User: The target is the chemotaxis protein CheW from a Thermotogota bacterium: MWIPQGWLHDTKEGILVNESVELLEFKIGKQSLAFDVDAVEMVIEAPETTVVPGAPDFVRGVINLRGRIVTVIDLAMILELDIGDREPDQVLVLKVDGEEYGIPVHGVDEVFTIETSDIETPVSRSEKYVNKVKGIIKREDRLILYLDVNKILNIGEKEG
The starting binder is a nanobody: EVQLVESGGGLVQPGGSLRLSCAASGFPIGSYDMAWFRQAPGKEREFVAESTSTGELAYGASVVGRFTMSRDDSKNTVYLQMNSLRAEDTAVYYCAADKDTDEVTPEYYWGQGTLVTVSS

A model of the two together, with the target as the first chain:
């Protein structure tokens, strides 16, 4: 009986050791967060948002981005973050499955690369972050919450 | 006659800086959305930065925090300050101005490009 090469390749060495991701770090209030850079189309200065009557509370409204209507999602509300007194002055424009979404933020850092082995599994007694957070990245002066864009936007997730 | 002429490209080591310039003639840049794009060998053209006619700034995710766009309307020139350069920033950089004569399909006036090479 011969064992397929794919079986041996599924060892911990073959699956996990060489993977890395590129992330864009940003802040909402004092909380450091990150998305996969591939989900972020651009970073813009925050334009005036038009309120949409009847939208869910986490929908801040819409903006006009060069003739396209882009829905603005209040990530601070979704994650229950304290934004303080200062309004967010930048917007991350996400593009997921052909749809654009705006995320107001207080600051954006540089893109960085990290090996997936350096991303810790979330360990939290608060179950809200576990479903929206893919991992935790430790820095000397802060923790970065690595977010799942699809779960944040509730795209492709069937949670009745 | 509309022309955009980029300059300031060259060879630089990783972690270094360059400042690109784009001198415009034939139109006043103050009334236009001005932009930088780049194209690496074998890749599609990628958005880098934009300064709208009203002064709002936008940056591509891969360059935000490292690149700064500015304009000097008195010299009819836009600039791209590139800091903390990485090998993946190697590309031909193009200056562009948004034409407003085609309402159906937006078009840009394009410069000829300036080559930036980031290598040890």
């Amino acid at each position: 009986m011969w064992i397929p090469q794919g079986w041996l390749h599924d060892t911990k060495e073959g699956i996990l050791v060489n993977e890395s991701v590129e992330l864009l770090e940003f802040k909402i209030g004092k909380q450091s967060l990150a998305f996969d850079v591939d989900a972020v189309e651009m970073v813009i200065e925050a334009p005036e948002t038009t309120v949409v009557p009847g939208a869910p509370d986490f929908v801040r409204g819409v903006i006009n981005l060069r003739g396209r209507i882009v829905t603005v999602i209040d990530l601070a509300m979704i994650l229950e973050l304290d934004i303080g007194d200062r309004e967010p002055d930048q917007v991350l424009v996400l593009k997921v499955d052909g749809e654009e979404y705006g995320i107001p933020v207080h600051g954006v850092d540089e893109v960085f690369t990290i090996e997936t082995s350096d991303i810790e599994t979330p360990v939290s007694r608060s179950e809200k972050y576990v479903n929206k957070v893919k991992g935790i990245i430790k820095r000397e002066d802060r923790l970065i919450l690595y977010l799942d864009v699809n779960k944040i936007l509730n795209i492709g997730e069937k949670e009745g | 006659e509309v022309q955009l002429v980029e300059s300031g490209g060259g060879l630089v080591q990783p972690g270094g800086s360059l400042r690109l310039s784009c001198a415009a003639s034939g139109f006043p840049i103050g009334s236009y959305d001005m932009a930088w794009f780049r194209q690496a060998p074998g890749k599609e053209r990628e958005f880098v930065a934009e300064s709208t006619s009203t002064g709002e700034l936008a940056y591509g995710a891969s360059v935000v925090g490292r690149f700064t766009m500015s304009r000097d309307d008195s010299k009819n020139t836009v600039y791209l300050q590139m800091n903390s350069l990485r090998a993946e920033d190697t590309a031909v950089y193009y200056c562009a101005a948004d034409k407003d004569t085609d309402e159906v399909t937006p078009e840009y006036y394009w410069g000829q490009g300036t080559l930036v090479t980031v290598s040890s």
Where do they meet?

Expert: The nanobody's CDR2 runs along a target strand, with binder L57 and Y59 making backbone hydrogen bonds to target E45 and V43. From the framework, F47 rests on target M42, A61 on V40, and V64 on V43 and V108. Binder E50 forms a salt bridge with target R66, and binder R86 with target E110.

Numbering is sequential along each chain, not an antibody scheme. All structures and outcomes here are computed predictions, not measurements. Each variant is built on, and compared with, the incumbent, the best design so far.

User: What does A58M do in CDR2?

Expert: It brings a large predicted loss. Binder A58 sits against target I44, and with methionine there the complex cannot be modelled reliably. The space may suit only a small side chain.

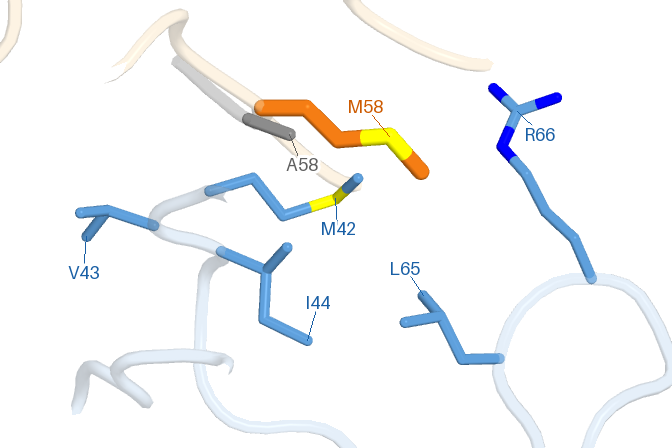
A58M near target M42, I44 and R66, with the old side chain gray, the new one orange and target residues blue, as in all close-ups. Only one of the repeated predictions is pictured each time, with dashes for its possible hydrogen bonds; the discussion ignores those that don't recur across predictions.

User: And L57I/A58Y?

Expert: The pair is predicted to be very damaging. Binder L57 hydrogen-bonds to target E45 and A58 touches I44, but the variant has no dependable placement. Tyrosine could crowd I44, or isoleucine's branching could disturb the strand pairing; their effects cannot be separated.

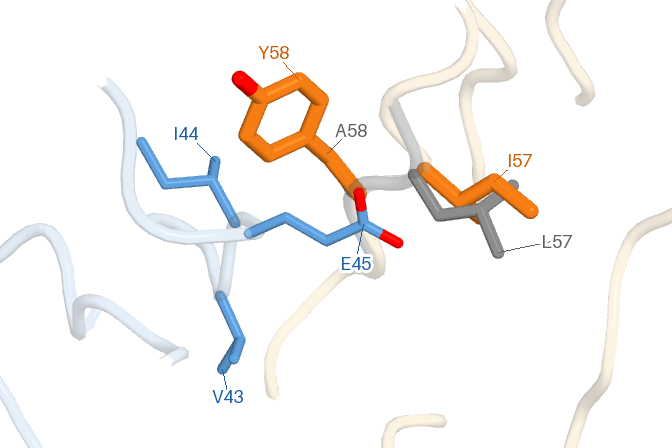
L57I/A58Y laid onto the earlier pose, beside target V43, I44 and E45.

User: How does E50Y fare, also in CDR2?

Expert: The predicted loss is large, and no convincing complex emerges. Tyrosine gives up the charge that pairs binder E50 with target R66 and adds bulk, either of which might be responsible.

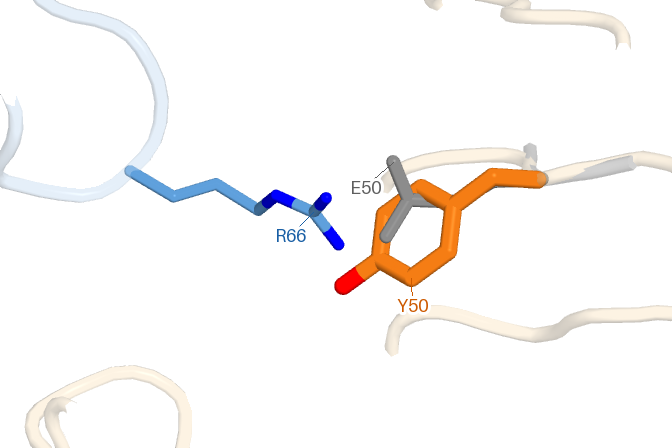
E50Y beside target R66.

User: What about Y108R in CDR3?

Expert: It is predicted to be tolerated, with little change, so the starting design remains the incumbent. Binder Y108 only grazes target R66. Arginine puts a like charge nearby, apparently at little cost, which suggests a peripheral position.

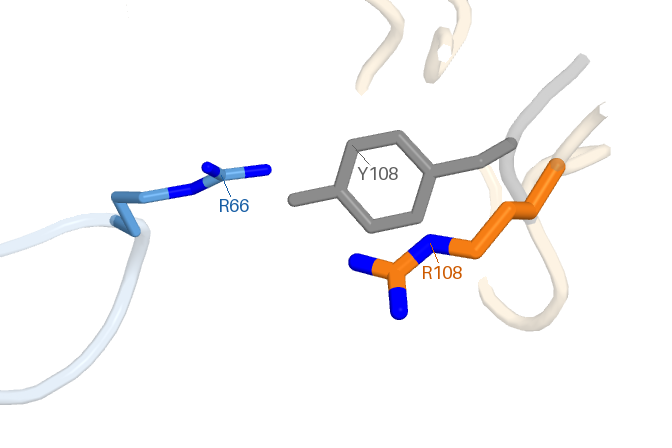
Y108R beside target R66.

User: What happens with Y59W in CDR2?

Expert: This gives a predicted gain and becomes the incumbent. Tryptophan keeps tyrosine's backbone hydrogen bond with target V43 and also lies against V43 and E45. Its broader ring plausibly covers the valine and the nonpolar stem of the glutamate.

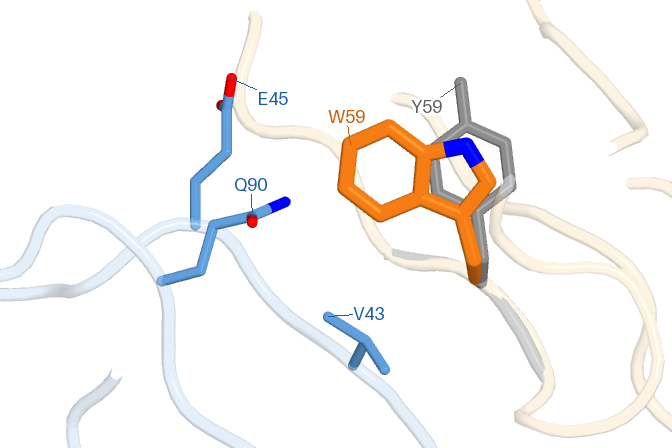
Y59W near target V43, E45 and Q90, with the old binder laid onto the new pose.

User: And E103G/V104G in CDR3?

Expert: Together they are predicted to be advantageous, and both are carried forward. Neither original residue has a steady target contact, whereas binder G103 brushes target R66 and G67, and G104 brushes R66. Such faint contacts explain little, though glycine's flexibility may let the loop settle closer.

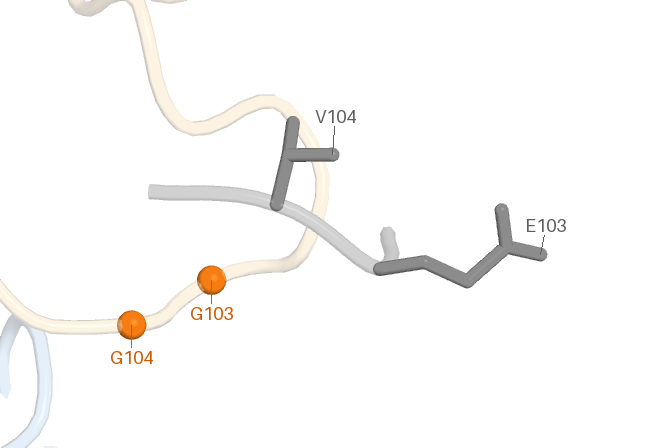
E103G/V104G, with the old binder laid onto the new pose and no target residue close enough to draw.

User: What does E50K/L57F do?

Expert: It produces a large predicted loss. In the incumbent, binder E50 lightly touches target R66, while L57 bonds to and rests against target E45. The variant cannot be placed with confidence. Lysine might repel the arginine, but the phenylalanine could also be responsible.

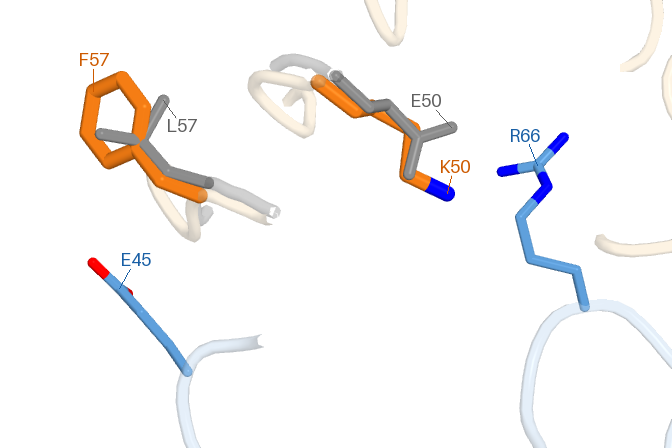
E50K/L57F beside target E45 and R66.

User: What about W59Y, restoring the original residue?

Expert: That is a predicted loss. The backbone bond with target V43 survives, but the packing against V43 and E45 goes, as does a hydrogen bond from binder L57's backbone to E45. Tryptophan thus seems to help with the CDR3 glycines present too.

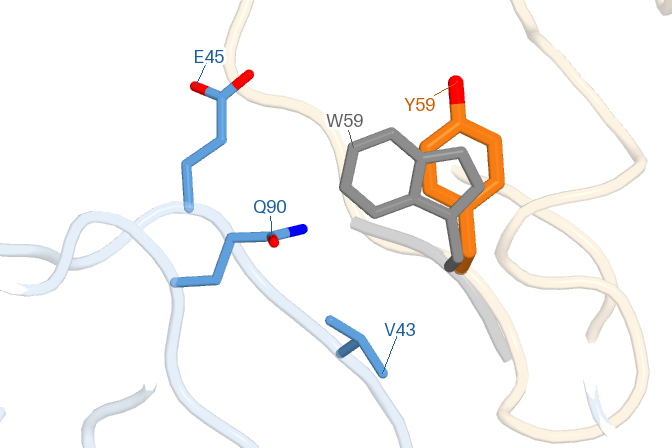
W59Y near target V43, E45 and Q90.

User: How does E50Y do on this incumbent?

Expert: It is again predicted to be very damaging. Tyrosine hydrogen-bonds to target R66 and leans against it, where glutamate makes only light contact. The added contacts do not explain the result; the lost negative charge or the extra bulk might.

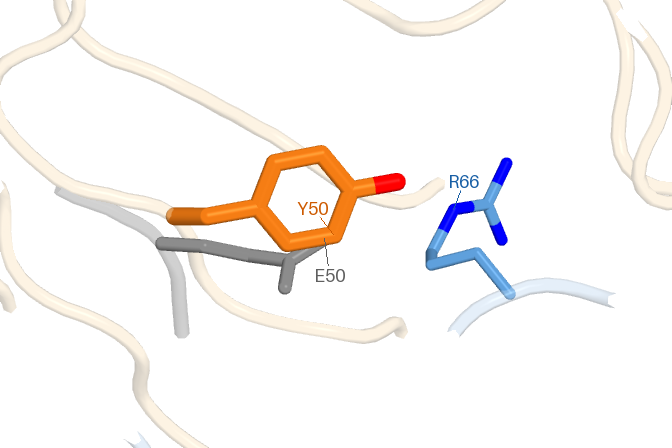
E50Y beside target R66.

User: And A58L?

Expert: A large predicted loss follows. Leucine touches target I44 just as alanine does, so the contacts show no cause. Alongside the methionine result, it suggests a lack of room between the paired strands.

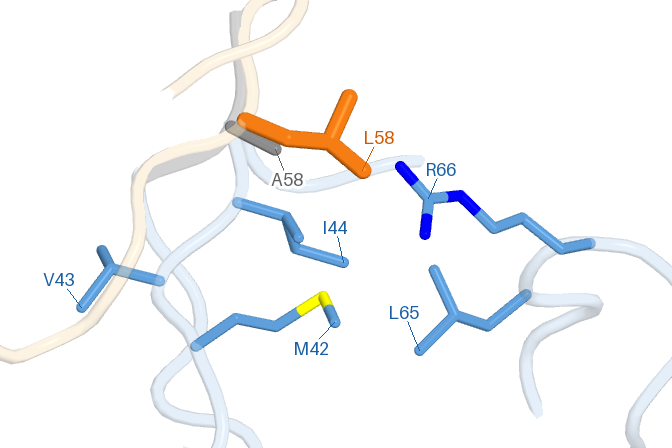
A58L near target M42, I44 and R66.

User: What comes of W59F/G103I?

Expert: The combination is predicted to be strongly damaging. Binder F59 retains the backbone bond with target V43 but not tryptophan's packing on V43 and E45. Binder I103 loses glycine's light touch on target R66 and G67. Either change could contribute.

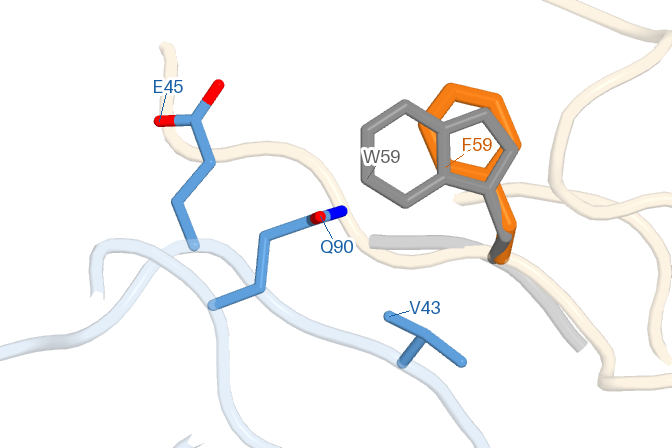
W59F near target V43, E45 and Q90.

User: What about E50W?

Expert: Here the predicted loss is large. Tryptophan lies against target R66 more fully than glutamate does, but as with tyrosine, the design does not benefit. A neutral ring seems a poor replacement for a compact acid facing this arginine.

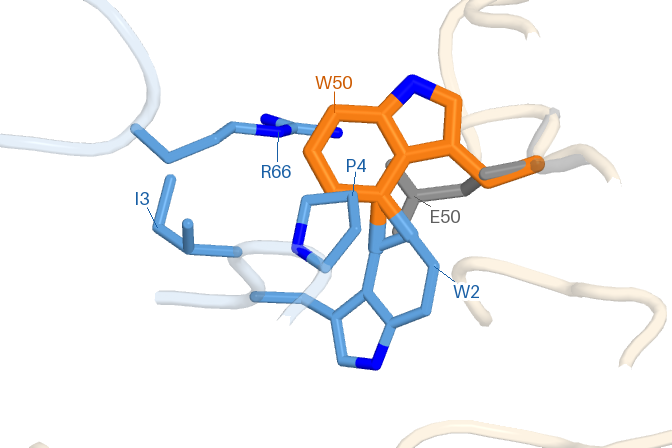
E50W near target W2, I3, P4 and R66, with the old binder laid onto the new pose.

User: And E56R/T105P, spanning CDR2 and CDR3?

Expert: The pair yields a predicted gain and joins the incumbent. Binder E56 only skims target E45, whereas R56 extends along E45 and P47, replacing a like charge with an opposite one. Binder T105 grazes target R66; P105 grazes both R66 and G67 and may stiffen the loop. Binder F47 also gains contact with target R66. Neither substitution can be credited alone.

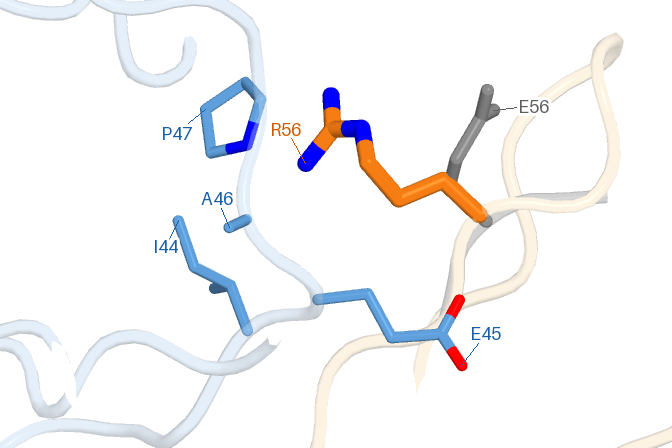
E56R near target I44, E45, A46 and P47.

User: How does G55T/L57V fare in CDR2?

Expert: It is predicted to be very damaging, although both positions keep their contacts with target E45, including the hydrogen bonds at 57. Around target R66, binder D33 gains a salt bridge and E50 sits closer, while F47 loses contact. These shifts give no clear explanation. The turn may need glycine, or the strand may prefer leucine.

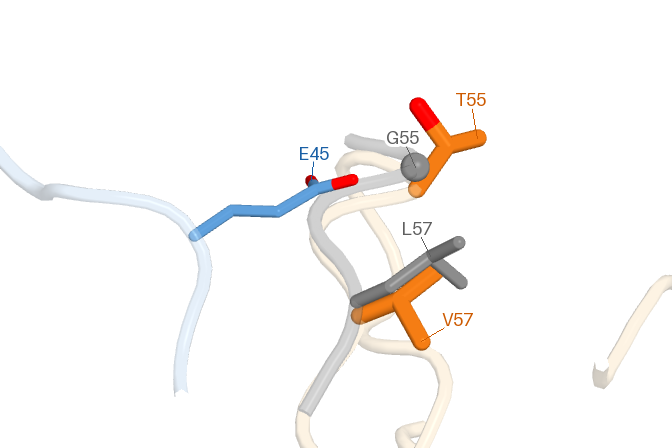
G55T/L57V beside target E45.

User: And W59L/G103M?

Expert: The result is a large predicted loss. Binder L59 keeps the backbone bond with target V43 but loses the packing on V43 and E45. Binder G103 has a backbone hydrogen bond with target G67 in this incumbent, which methionine trades for contact with N64. Binder F47 leaves target R66, and A61 gains a backbone bond with target E41, evidently without compensating. The substitutions' shares are unresolved.

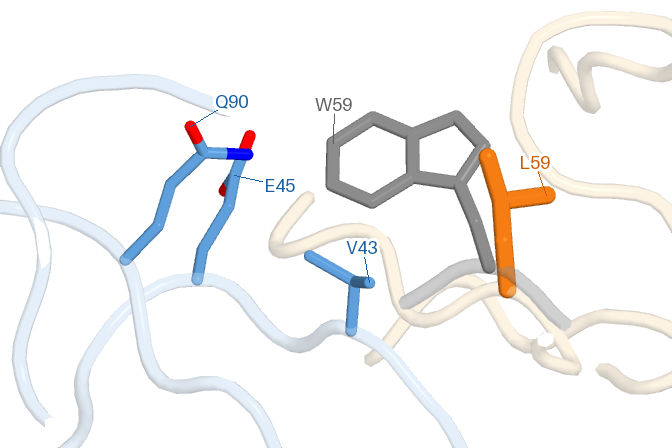
W59L near target V43, E45 and Q90.

User: Which design is best overall?

Expert: The one carrying E56R/Y59W/E103G/V104G/T105P, a large predicted gain over the start, with a confidently modelled interface. Its sequence is: EVQLVESGGGLVQPGGSLRLSCAASGFPIGSYDMAWFRQAPGKEREFVAESTSTGRLAWGASVVGRFTMSRDDSKNTVYLQMNSLRAEDTAVYYCAADKDTDGGPPEYYWGQGTLVTVSS

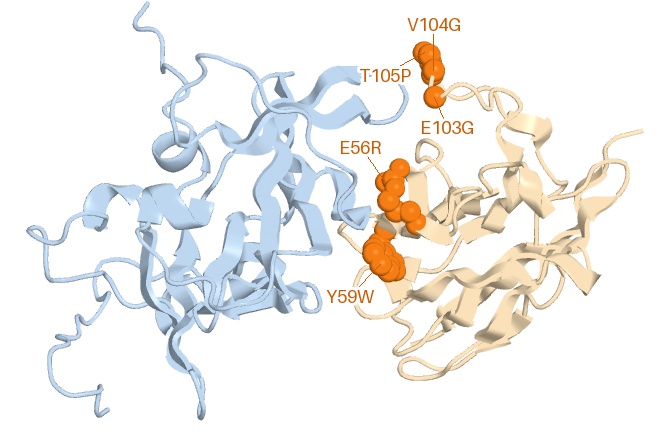
The whole final complex, with the target pale blue, the binder pale orange and side chains that differ from the start as orange spheres.

User: What does this target want from a binder?

Expert: The predictions favor a CDR2 whose backbone pairs with target V43 and E45 through binder positions 59 and 57. Tryptophan at 59, covering both target residues, is the best-supported improvement. Position 58 favors small alanine against target I44. Leucine at 57 and glycine at 55 are the safer choices, though neither is varied alone.

Around target R66, the predictions favor binder E50, which forms a salt bridge in the final model, with F47 and P106 nestled against the arginine. Glycines at binder 103 and 104 help as a pair, and G103 bonds to the backbone of target G67. Arginine at 56, lying along target E45 and P47, helps in combination with proline at 105.

The framework also supplies contacts, though no variant tests them: binder F47 on target M42, A61 on V40, V64 on L24, V43 and V108, and binder R66 and R86 at target E110.

The predictions disfavor bulk at binder 58, aromatic rings at 50 and smaller side chains at 59. Lysine at 50 and large hydrophobic residues at 103 are also suspect, but appear only in combinations. Added contacts alone do not ensure a predicted gain.